# A helical minibinder for a bacterial STAS/SEC14 domain protein

Our target was a bacterial STAS/SEC14 domain-containing protein, and the sequence used here may be just one domain of it: MSAEIISHIGGLVTAKISGKLTYSELTSLQKSVINIIGREGGIRVLVITEDFLGWDKAGDWDDISFQDTSDPYINKMALVGEKKWEELALLFTGKGFREFPIEYFTPAELSKAQAWLTEN

We began with this 91-residue minibinder: SEEDEEEKRFLFAAYHAVMRYWYRRGELTREDVISIRKVFVETADLGAEEINRKIRKIYARLGLSRYLTKEGLKEIFRELGLEDLVERLEQ

Backbone model:
């Protein structure tokens, strides 16, 4: 059960989530992303899930204040995870409602996700 | 069960499409989308029937019940080019 930034190289930020995502883990990731934005100006985000078990119910999951702060500086987001989570992950991350593209890939498609993130 | 999990994936895809369709048309606010999303997170561990029942309630409160009929959903899916969802719905 963890959620952390595992690399940040230039404008590419990679996060890894495993187990059940808690609200405090999400807010911690969001603060880290905002700090990276302050250094890089604009970013592309890769989120890798491993043994993902969904969301813990506790927390202010409807608080989008961090999204309002970070969204202007996010160019693309790729999600990597098991097929069973695709639609809920896309819904949760706001595909179709945020101003940048969000796409979902399986673990076998990791290289495809990385390539897609570098496309303009 | 596997059948229940497949039905859940269909429900999530279908309701996400309805949200995108009506958000783009100005019929849903950003706050509405967030409220619906919260219900999905809170109900993700439940069975498909219970999830569907809870989501239909929030859509009814938002005045979107007409899109939760088979014909309403097919109309939205076709306009979005989501033929796989149309076919799944007809099964």
């Amino acid at each position: 059960m963890s959620a952390e930034i595992i690399s940040h190289i230039g404008g590419l930020v990679t996060a890894k989530i495993s187990g059940k995502l808690t609200y405090s883990e999400l807010t911690s990731l969001q603060k880290s992303v905002i700090n990276i934005i302050g250094r890089e100006g604009g970013i592309r985000v890769l989120v890798i899930t491993e043994d993902f078990l969904g969301w813990d119910k506790a927390g202010d999951w409807d608080d989008i204040s961090f999204q309002d702060t970070s969204d202007p500086y996010i160019n693309k987001m790729a999600l990597v995870g098991e097929k069973k989570w695709e639609e809920l992950a896309l819904l949760f991350t706001g595909k179709g409602f945020r101003e940048f593209p969000i796409e979902y890939f399986t673990p076998a498609e990791l290289s495809k996700a990385q390539a897609w993130l570098t496309e303009n | 069960s596997e059948e229940d999990e497949e039905e859940k994936r269909f429900l999530f895809a279908a309701y996400h499409a309805v949200m995108r369709y009506w958000y783009r048309r100005g019929e849903l606010t950003r706050e509405d989308v967030i409220s619906i999303r919260k219900v999905f997170v809170e109900t993700a561990d439940l069975g498909a029937e219970e999830i569907n029942r809870k989501i239909r309630k929030i859509y009814a409160r938002l005045g979107l019940s007409r899109y939760l009929t088979k014909e309403g959903l097919k109309e939205i899916f076709r306009e979005l080019g989501l033929e796989d969802l149309v076919e799944r719905l007809e099964q």

Let me walk you around the site. The target offered hydrophobic side chains on a helix, L88, L90, L91 and F92, with E87 beside them. A loop followed, carrying K95, G96 and F97. Another stretch of the target ran from W55 through W61 and D62 to I64 and D68.

The binder met this surface with its first two helices. At each step, a script mutated the best design so far, which I'll call the current lead, and the variant was compared with it. No experiments stand behind these structures or binding outcomes; they are all predictions.

## Helix 1 and the target's F97 loop

We started with H to M at position 16. Given this mutation, the binder was predicted to bind worse. Its histidine had rested against target L90, L91, K95 and F97 and made a hydrogen bond to the backbone of K95. Methionine kept most of that packing but lost F97 and the hydrogen bond. I would infer that the spot suited a side chain able both to pack and to donate a hydrogen bond. H16 stayed.

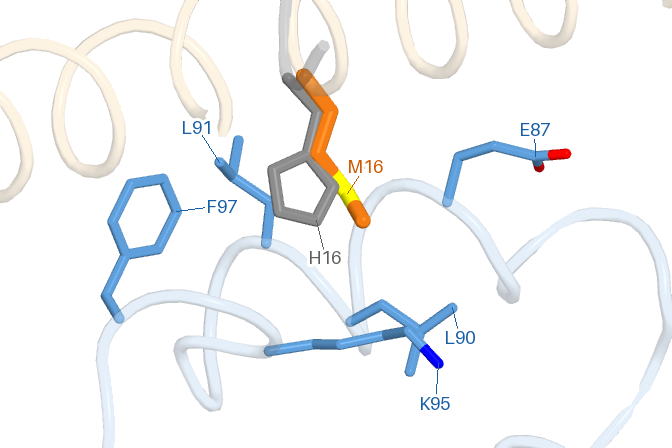
H to M at binder position 16, with the old side chain gray, the new one orange, and target E87, L90, L91, K95 and F97 blue. Dashes in these pictures mark polar contacts in a single prediction; the text follows the consensus of the predictions, so the two can differ.

In the variant with R to V at position 20, predicted recognition of the target was better. Arginine and valine both lay against target G96 and F97, so the contacts did not explain the gain. Perhaps a compact nonpolar group covered the loop without the cost of immobilizing a long, charged chain. This variant became the current lead.

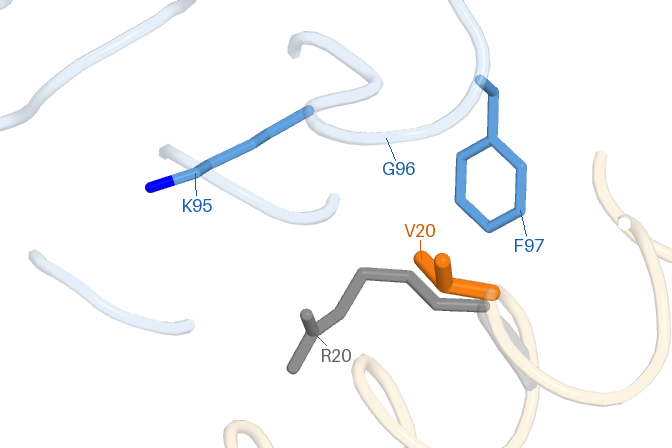
R to V at binder position 20, beside target K95, G96 and F97.

## Helix 2 and the stretch around target D62

Changing I to G at position 34 left us with a much stronger predicted binder. Isoleucine had pressed against target D62 and I64, whereas glycine only grazed that stretch. Elsewhere, binder R9 gained a salt bridge to target E87, although it also came near the like-charged K83. Binder H16 lost target F97, and binder R37 lost its contact with target L91 and its hydrogen bond to the F92 backbone.

Glycine usually costs a helix some stability, so why might it have helped? Plausibly, removing bulk let helix 2 settle more comfortably against the target. G34 joined V20 in the current lead.

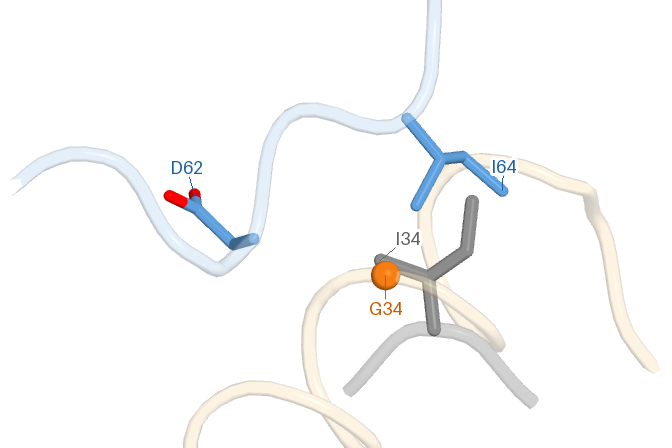
I to G at binder position 34, beside target D62 and I64.

As for S to E at position 35, the modelled binder ended up binding about as well as before. Both side chains merely brushed target D62, probably too lightly for the added negative charge to matter. The current lead kept its serine.

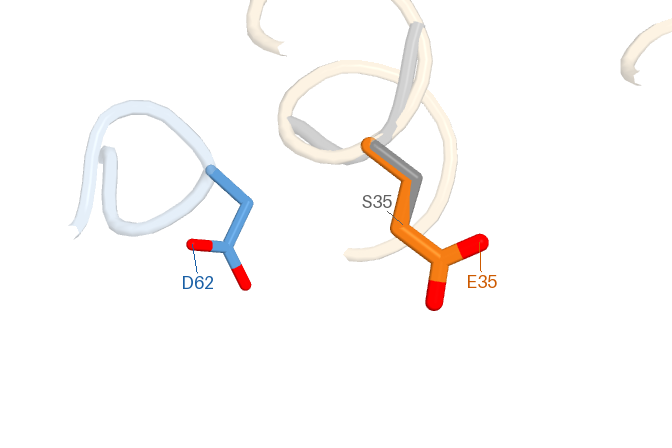
S to E at binder position 35, near target D62.

For binding to the target, R to Y at position 37 was predicted to be detrimental. In the current lead, this arginine hydrogen-bonded to the backbone of target W61 and D63 while lying against I64 and F92. Tyrosine kept the packing and added target L91, but made neither bond. Extra hydrophobic contact apparently could not replace arginine's hold on the backbone, and R37 stayed.

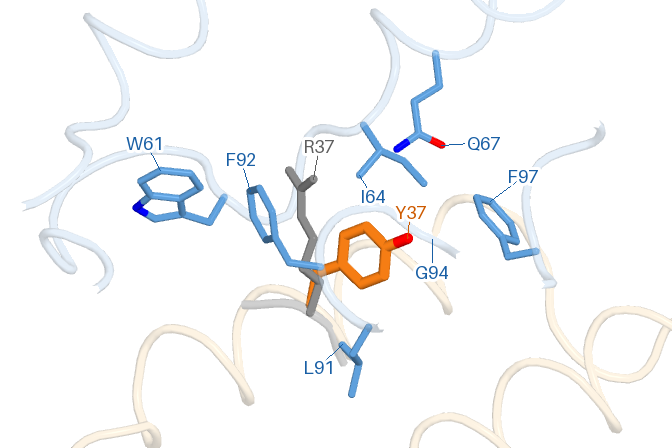
R to Y at binder position 37, among target W61, I64, L91 and F92.

## The hydrophobic patch and its rim

The next step combined F to V at position 12, R to T at 37, K to L at 38 and V to L at 41. This variant was computed to bind less tightly than the current lead, and was set aside. V12 added contact with target L91, L38 kept lysine's partners, and L41 reached target K57. But T37 lacked arginine's backbone hydrogen bonds, and binder R30 lost its salt bridge to target D68. The loss at 37 echoed the previous step, though we could not pin the result on any one mutation.

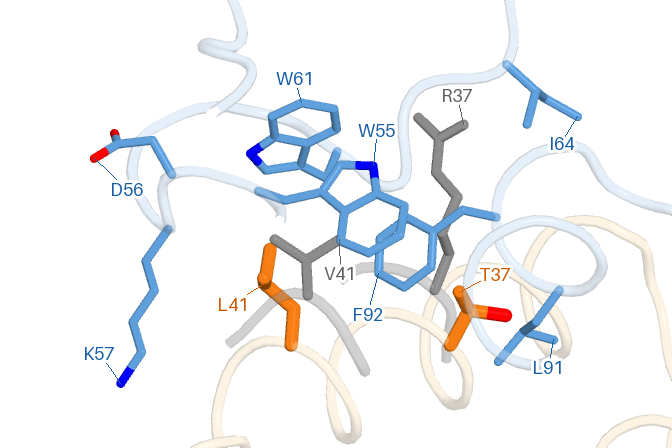
V to L at binder position 41 and R to T at 37, with target W55, K57, W61, I64, L91 and F92.

Given A to I at position 13, M to L at 19, F to M at 40 and V to L at 41, the binder was expected to bind far worse. I13 still touched target E87, while L19 traded target L91 for F97. M40 kept target L91 but lost L88, which binder L41 picked up. These changes all looked chemically mild, yet together they may have spoiled the fit of the hydrophobic face. None was carried forward from this step.

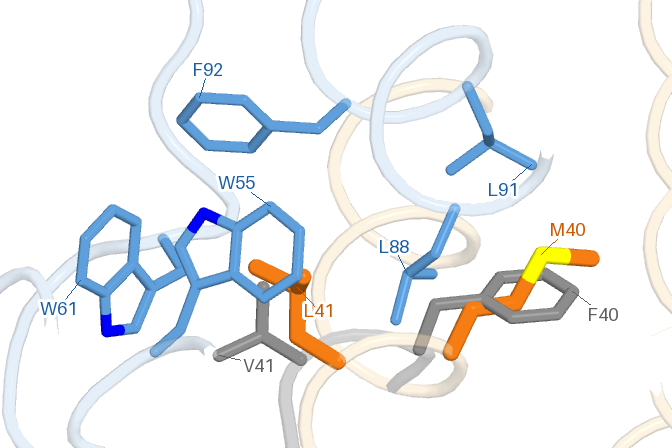
V to L at binder position 41 and F to M at 40, with target W55, W61, L88, L91 and F92.

In the variant with V to I at position 33, G to Y at 34, V to I at 41 and E to D at 42, predicted recognition was far poorer. I41 and D42 kept their predecessors' partners, and Y34 even made a hydrogen bond to target Q67. However, binder positions 30 and 33 lost their packing against target I64, and binder R37 lost its bond to the target's D63 backbone. Renewed bulk at 34 was a reasonable suspect, though this step did not isolate it. The current lead stood.

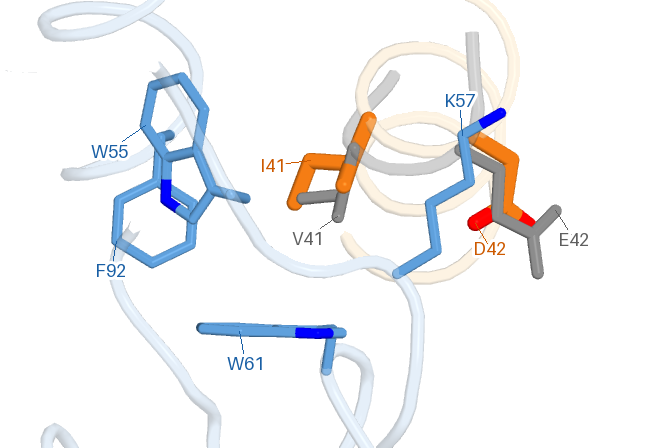
V to I at binder position 41 and E to D at 42, with target W55, K57, W61 and F92.

Changing K to R at position 38 left an about equally good binder in the prediction. Arginine lay against target W61 and D62, as lysine had, and added a salt bridge to D62 and a hydrogen bond to the G59 backbone. Polar contacts have to compete with water, which may be why these brought no clear gain. K38 remained.

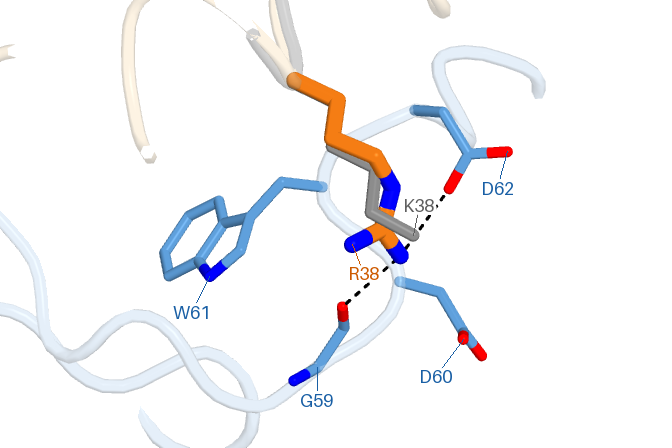
K to R at binder position 38, beside target G59, D60, W61 and D62.

As for R to P at position 37, the binder ended up with worse predicted binding. Of arginine's target partners, proline retained only F92, giving up I64 and the bonds to W61 and D63. Proline also lacks the backbone NH that a helix normally uses, so it may have strained helix 2. Again, arginine stayed.

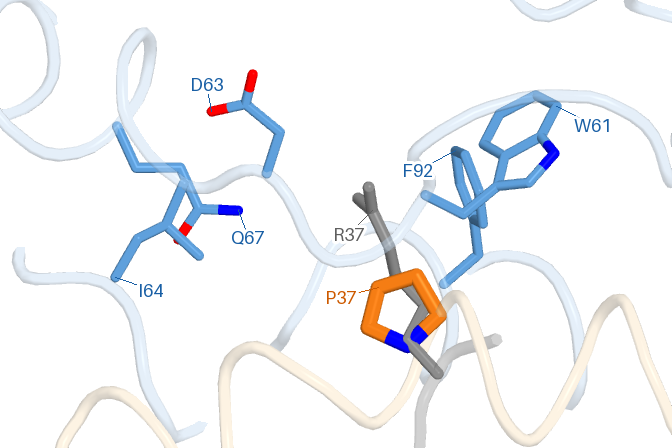
R to P at binder position 37, with target W61, D63, I64 and F92.

For binding to the target, the combination of K to R at position 38, F to M at 40, G to D at 47 and I to E at 58 was predicted to be roughly neutral. M40 kept target L88 and L91 and extended to W55 and F92. R38 simply packed where lysine had. Binder D47, in a loop, and E58, in helix 3, made no lasting contact with the target, while binder R9 lost its salt bridge to target E87. Gains and losses may have balanced, and the current lead was unchanged.

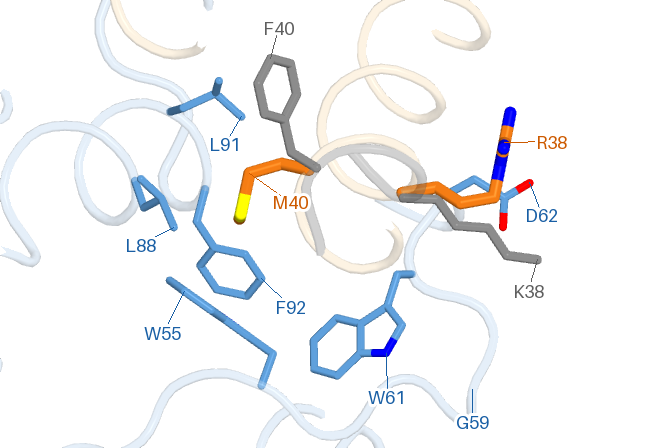
F to M at binder position 40 and K to R at 38, with target W55, W61, D62, L88, L91 and F92.

## Where the helices met the target's loops

Now take G to F at position 34. This variant was modelled as binding far less tightly than the current lead. Where glycine had hardly touched anything, the ring reached target I64, Q67, F97 and R98. Meanwhile, binder R9 lost contact with target K83 and K84. Taken with isoleucine and tyrosine, this suggested that a large side chain here disturbed how the binder sat, whatever contacts it made for itself. G34 stayed.

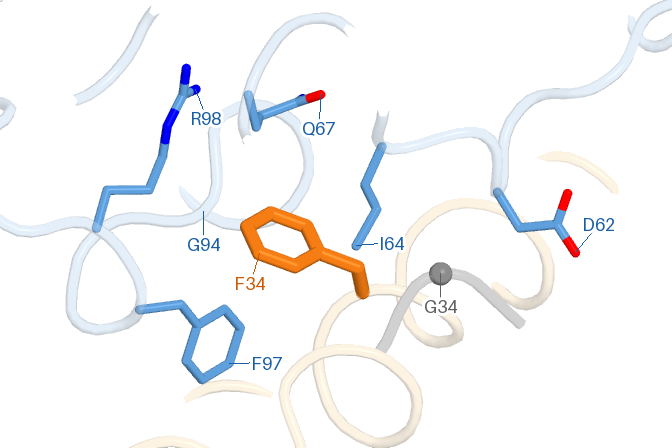
G to F at binder position 34, among target D62, I64, Q67, F97 and R98.

When the binder was given H to N at position 16, R to E at 24, R to M at 30 and E to D at 42, it was predicted to bind far worse. N16 touched only target L91 and lost the bond to the K95 backbone. E24 lost arginine's hydrogen bond to the backbone of target G96, and M30 lost both the salt bridge to target D68 and a bond to the I64 backbone. D42 preserved its backbone bond to target K57. The combined loss of polar anchors offered a likely explanation, and the variant was dropped.

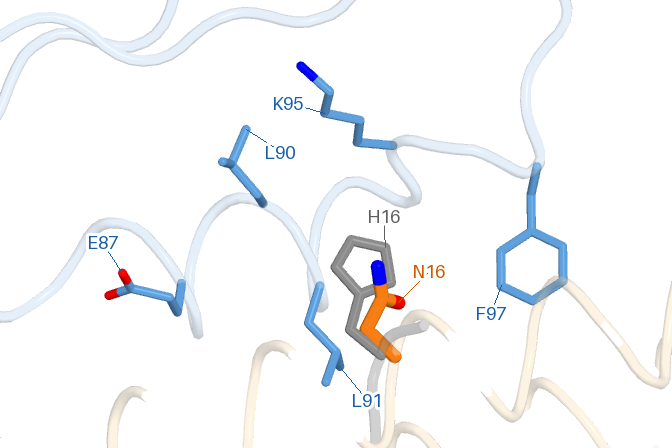
H to N at binder position 16, with target E87, L90, L91, K95 and F97.

In the variant with K to F at position 38, computed recognition was far poorer. Phenylalanine still met target W61 and D62, but it put a rigid, uncharged ring beside that aspartate. Binder R24 and R37 also lost their bonds to the backbone of target G96 and D63, respectively. Since arginine had been tolerated, this position seemed to prefer a flexible, positive side chain. We kept lysine.

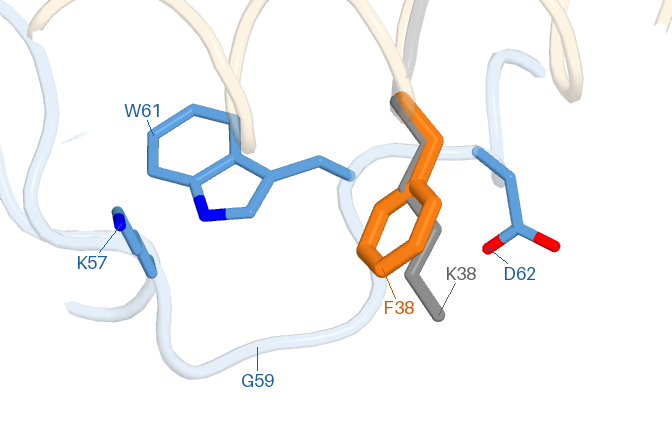
K to F at binder position 38, beside target K57, G59, W61 and D62.

Together, H to F at position 16, R to I at 24, R to Q at 37 and A to L at 44 left a much weaker predicted binder. L44 kept target W55 and added L88, and F16 still rested on target L90 and L91. But binder positions 16, 24 and 37 all lost their hydrogen bonds to the target's backbone, which probably outweighed the added packing. The current lead held.

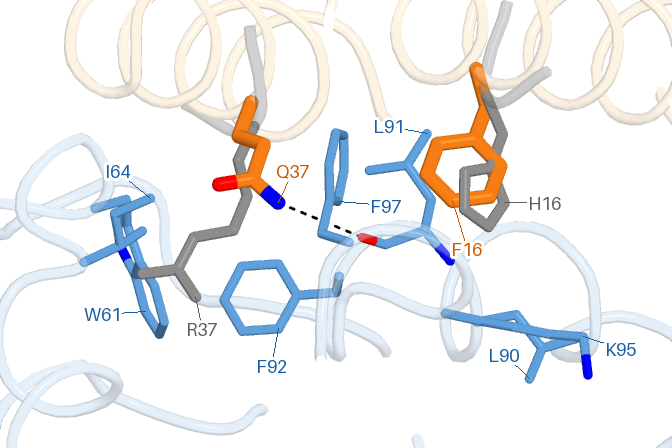
R to Q at binder position 37 and H to F at 16, with target W61, I64, L90, L91, F92 and K95.

## Helix 3 and its neighbours

As for I to E at position 58 on its own, the binder was expected to bind about as well as before. Neither residue had a steady contact with the target, which presumably let even this large chemical change pass. Isoleucine stayed.

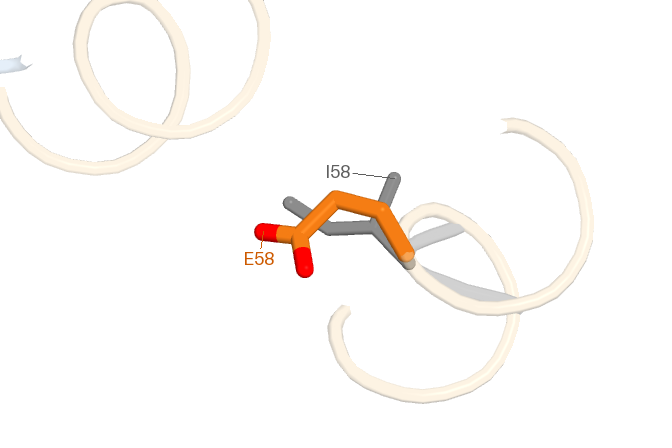
I to E at binder position 58, with no target residue close enough to be drawn.

For binding to the target, the combination of K to R at position 8, F to M at 40, I to V at 51 and I to F at 55 was predicted to be beneficial. M40 added target W55 and F92 to the L88 and L91 that phenylalanine had covered. From helix 3, binder F55 reached target L91, where isoleucine had made no steady contact. R8 only skimmed target L88, and V51 stayed off the interface. Binder R9 and F12 lost contact with target K84 and E87, respectively.

Fuller coverage of the hydrophobic patch was a plausible reason for the gain. Remember, though, that M40 had also appeared in a neutral combination and a far worse one, so we could not credit it alone. All four mutations were carried forward.

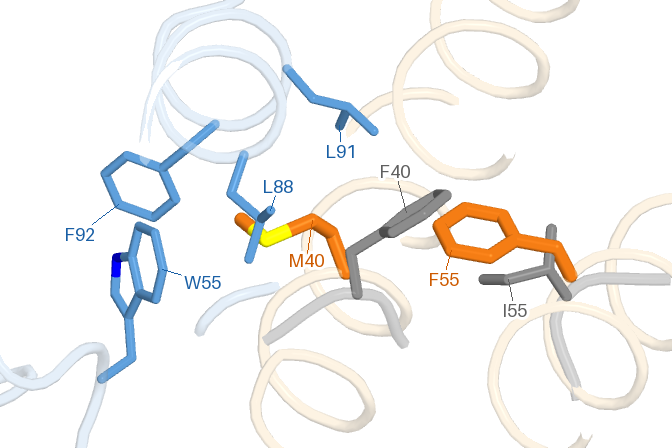
F to M at binder position 40 and I to F at 55, with target W55, L88, L91 and F92.

## The whole interface

That variant was the best overall. It differed from the start by R8, V20, G34, M40, V51 and F55, and it was predicted to bind far better, through a confidently modelled interface.

Here is its sequence: SEEDEEERRFLFAAYHAVMVYWYRRGELTREDVGSIRKVMVETADLGAEEVNRKFRKIYARLGLSRYLTKEGLKEIFRELGLEDLVERLEQ

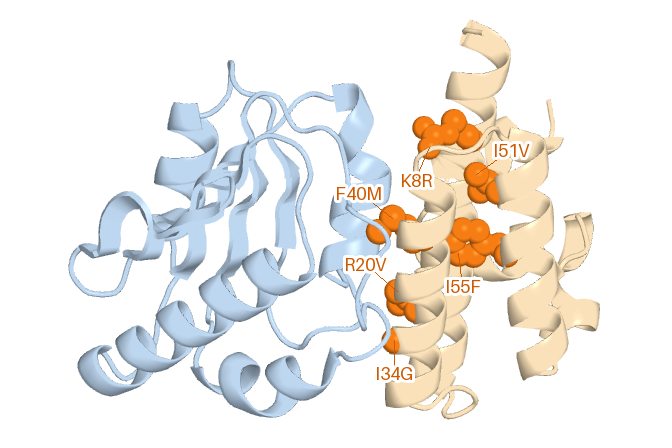
The final complex, with the target pale blue, the binder pale orange, and side chains that differ from the start as orange spheres.

So what did this target want? The predictions favored a hydrophobic centre, with binder F12, M40, V41, A44 and F55 covering the patch formed by target W55, W61, L88, L91 and F92. Binder V20, Y23 and V33 covered target G96 and F97, and valine was preferred to arginine at 20.

Around that centre, they favored hydrogen-bond donors facing the target's loop backbones: histidine at binder position 16, arginine at 37 and, on evidence from combined mutations only, arginine at 24. They favored lysine or arginine at 38, beside target D62. Binder R9, R30 and D45 completed the rim with salt bridges to target E87, D68 and K57, although their separate contributions were not tested.

The predictions disfavored trading those polar anchors for hydrophobic groups, or putting proline at 37, and they were indifferent to glutamate at 35 or 58. Above all, they favored leaving room at binder position 34, opposite target D62 and I64, where glycine did far better than the bulky side chains tried.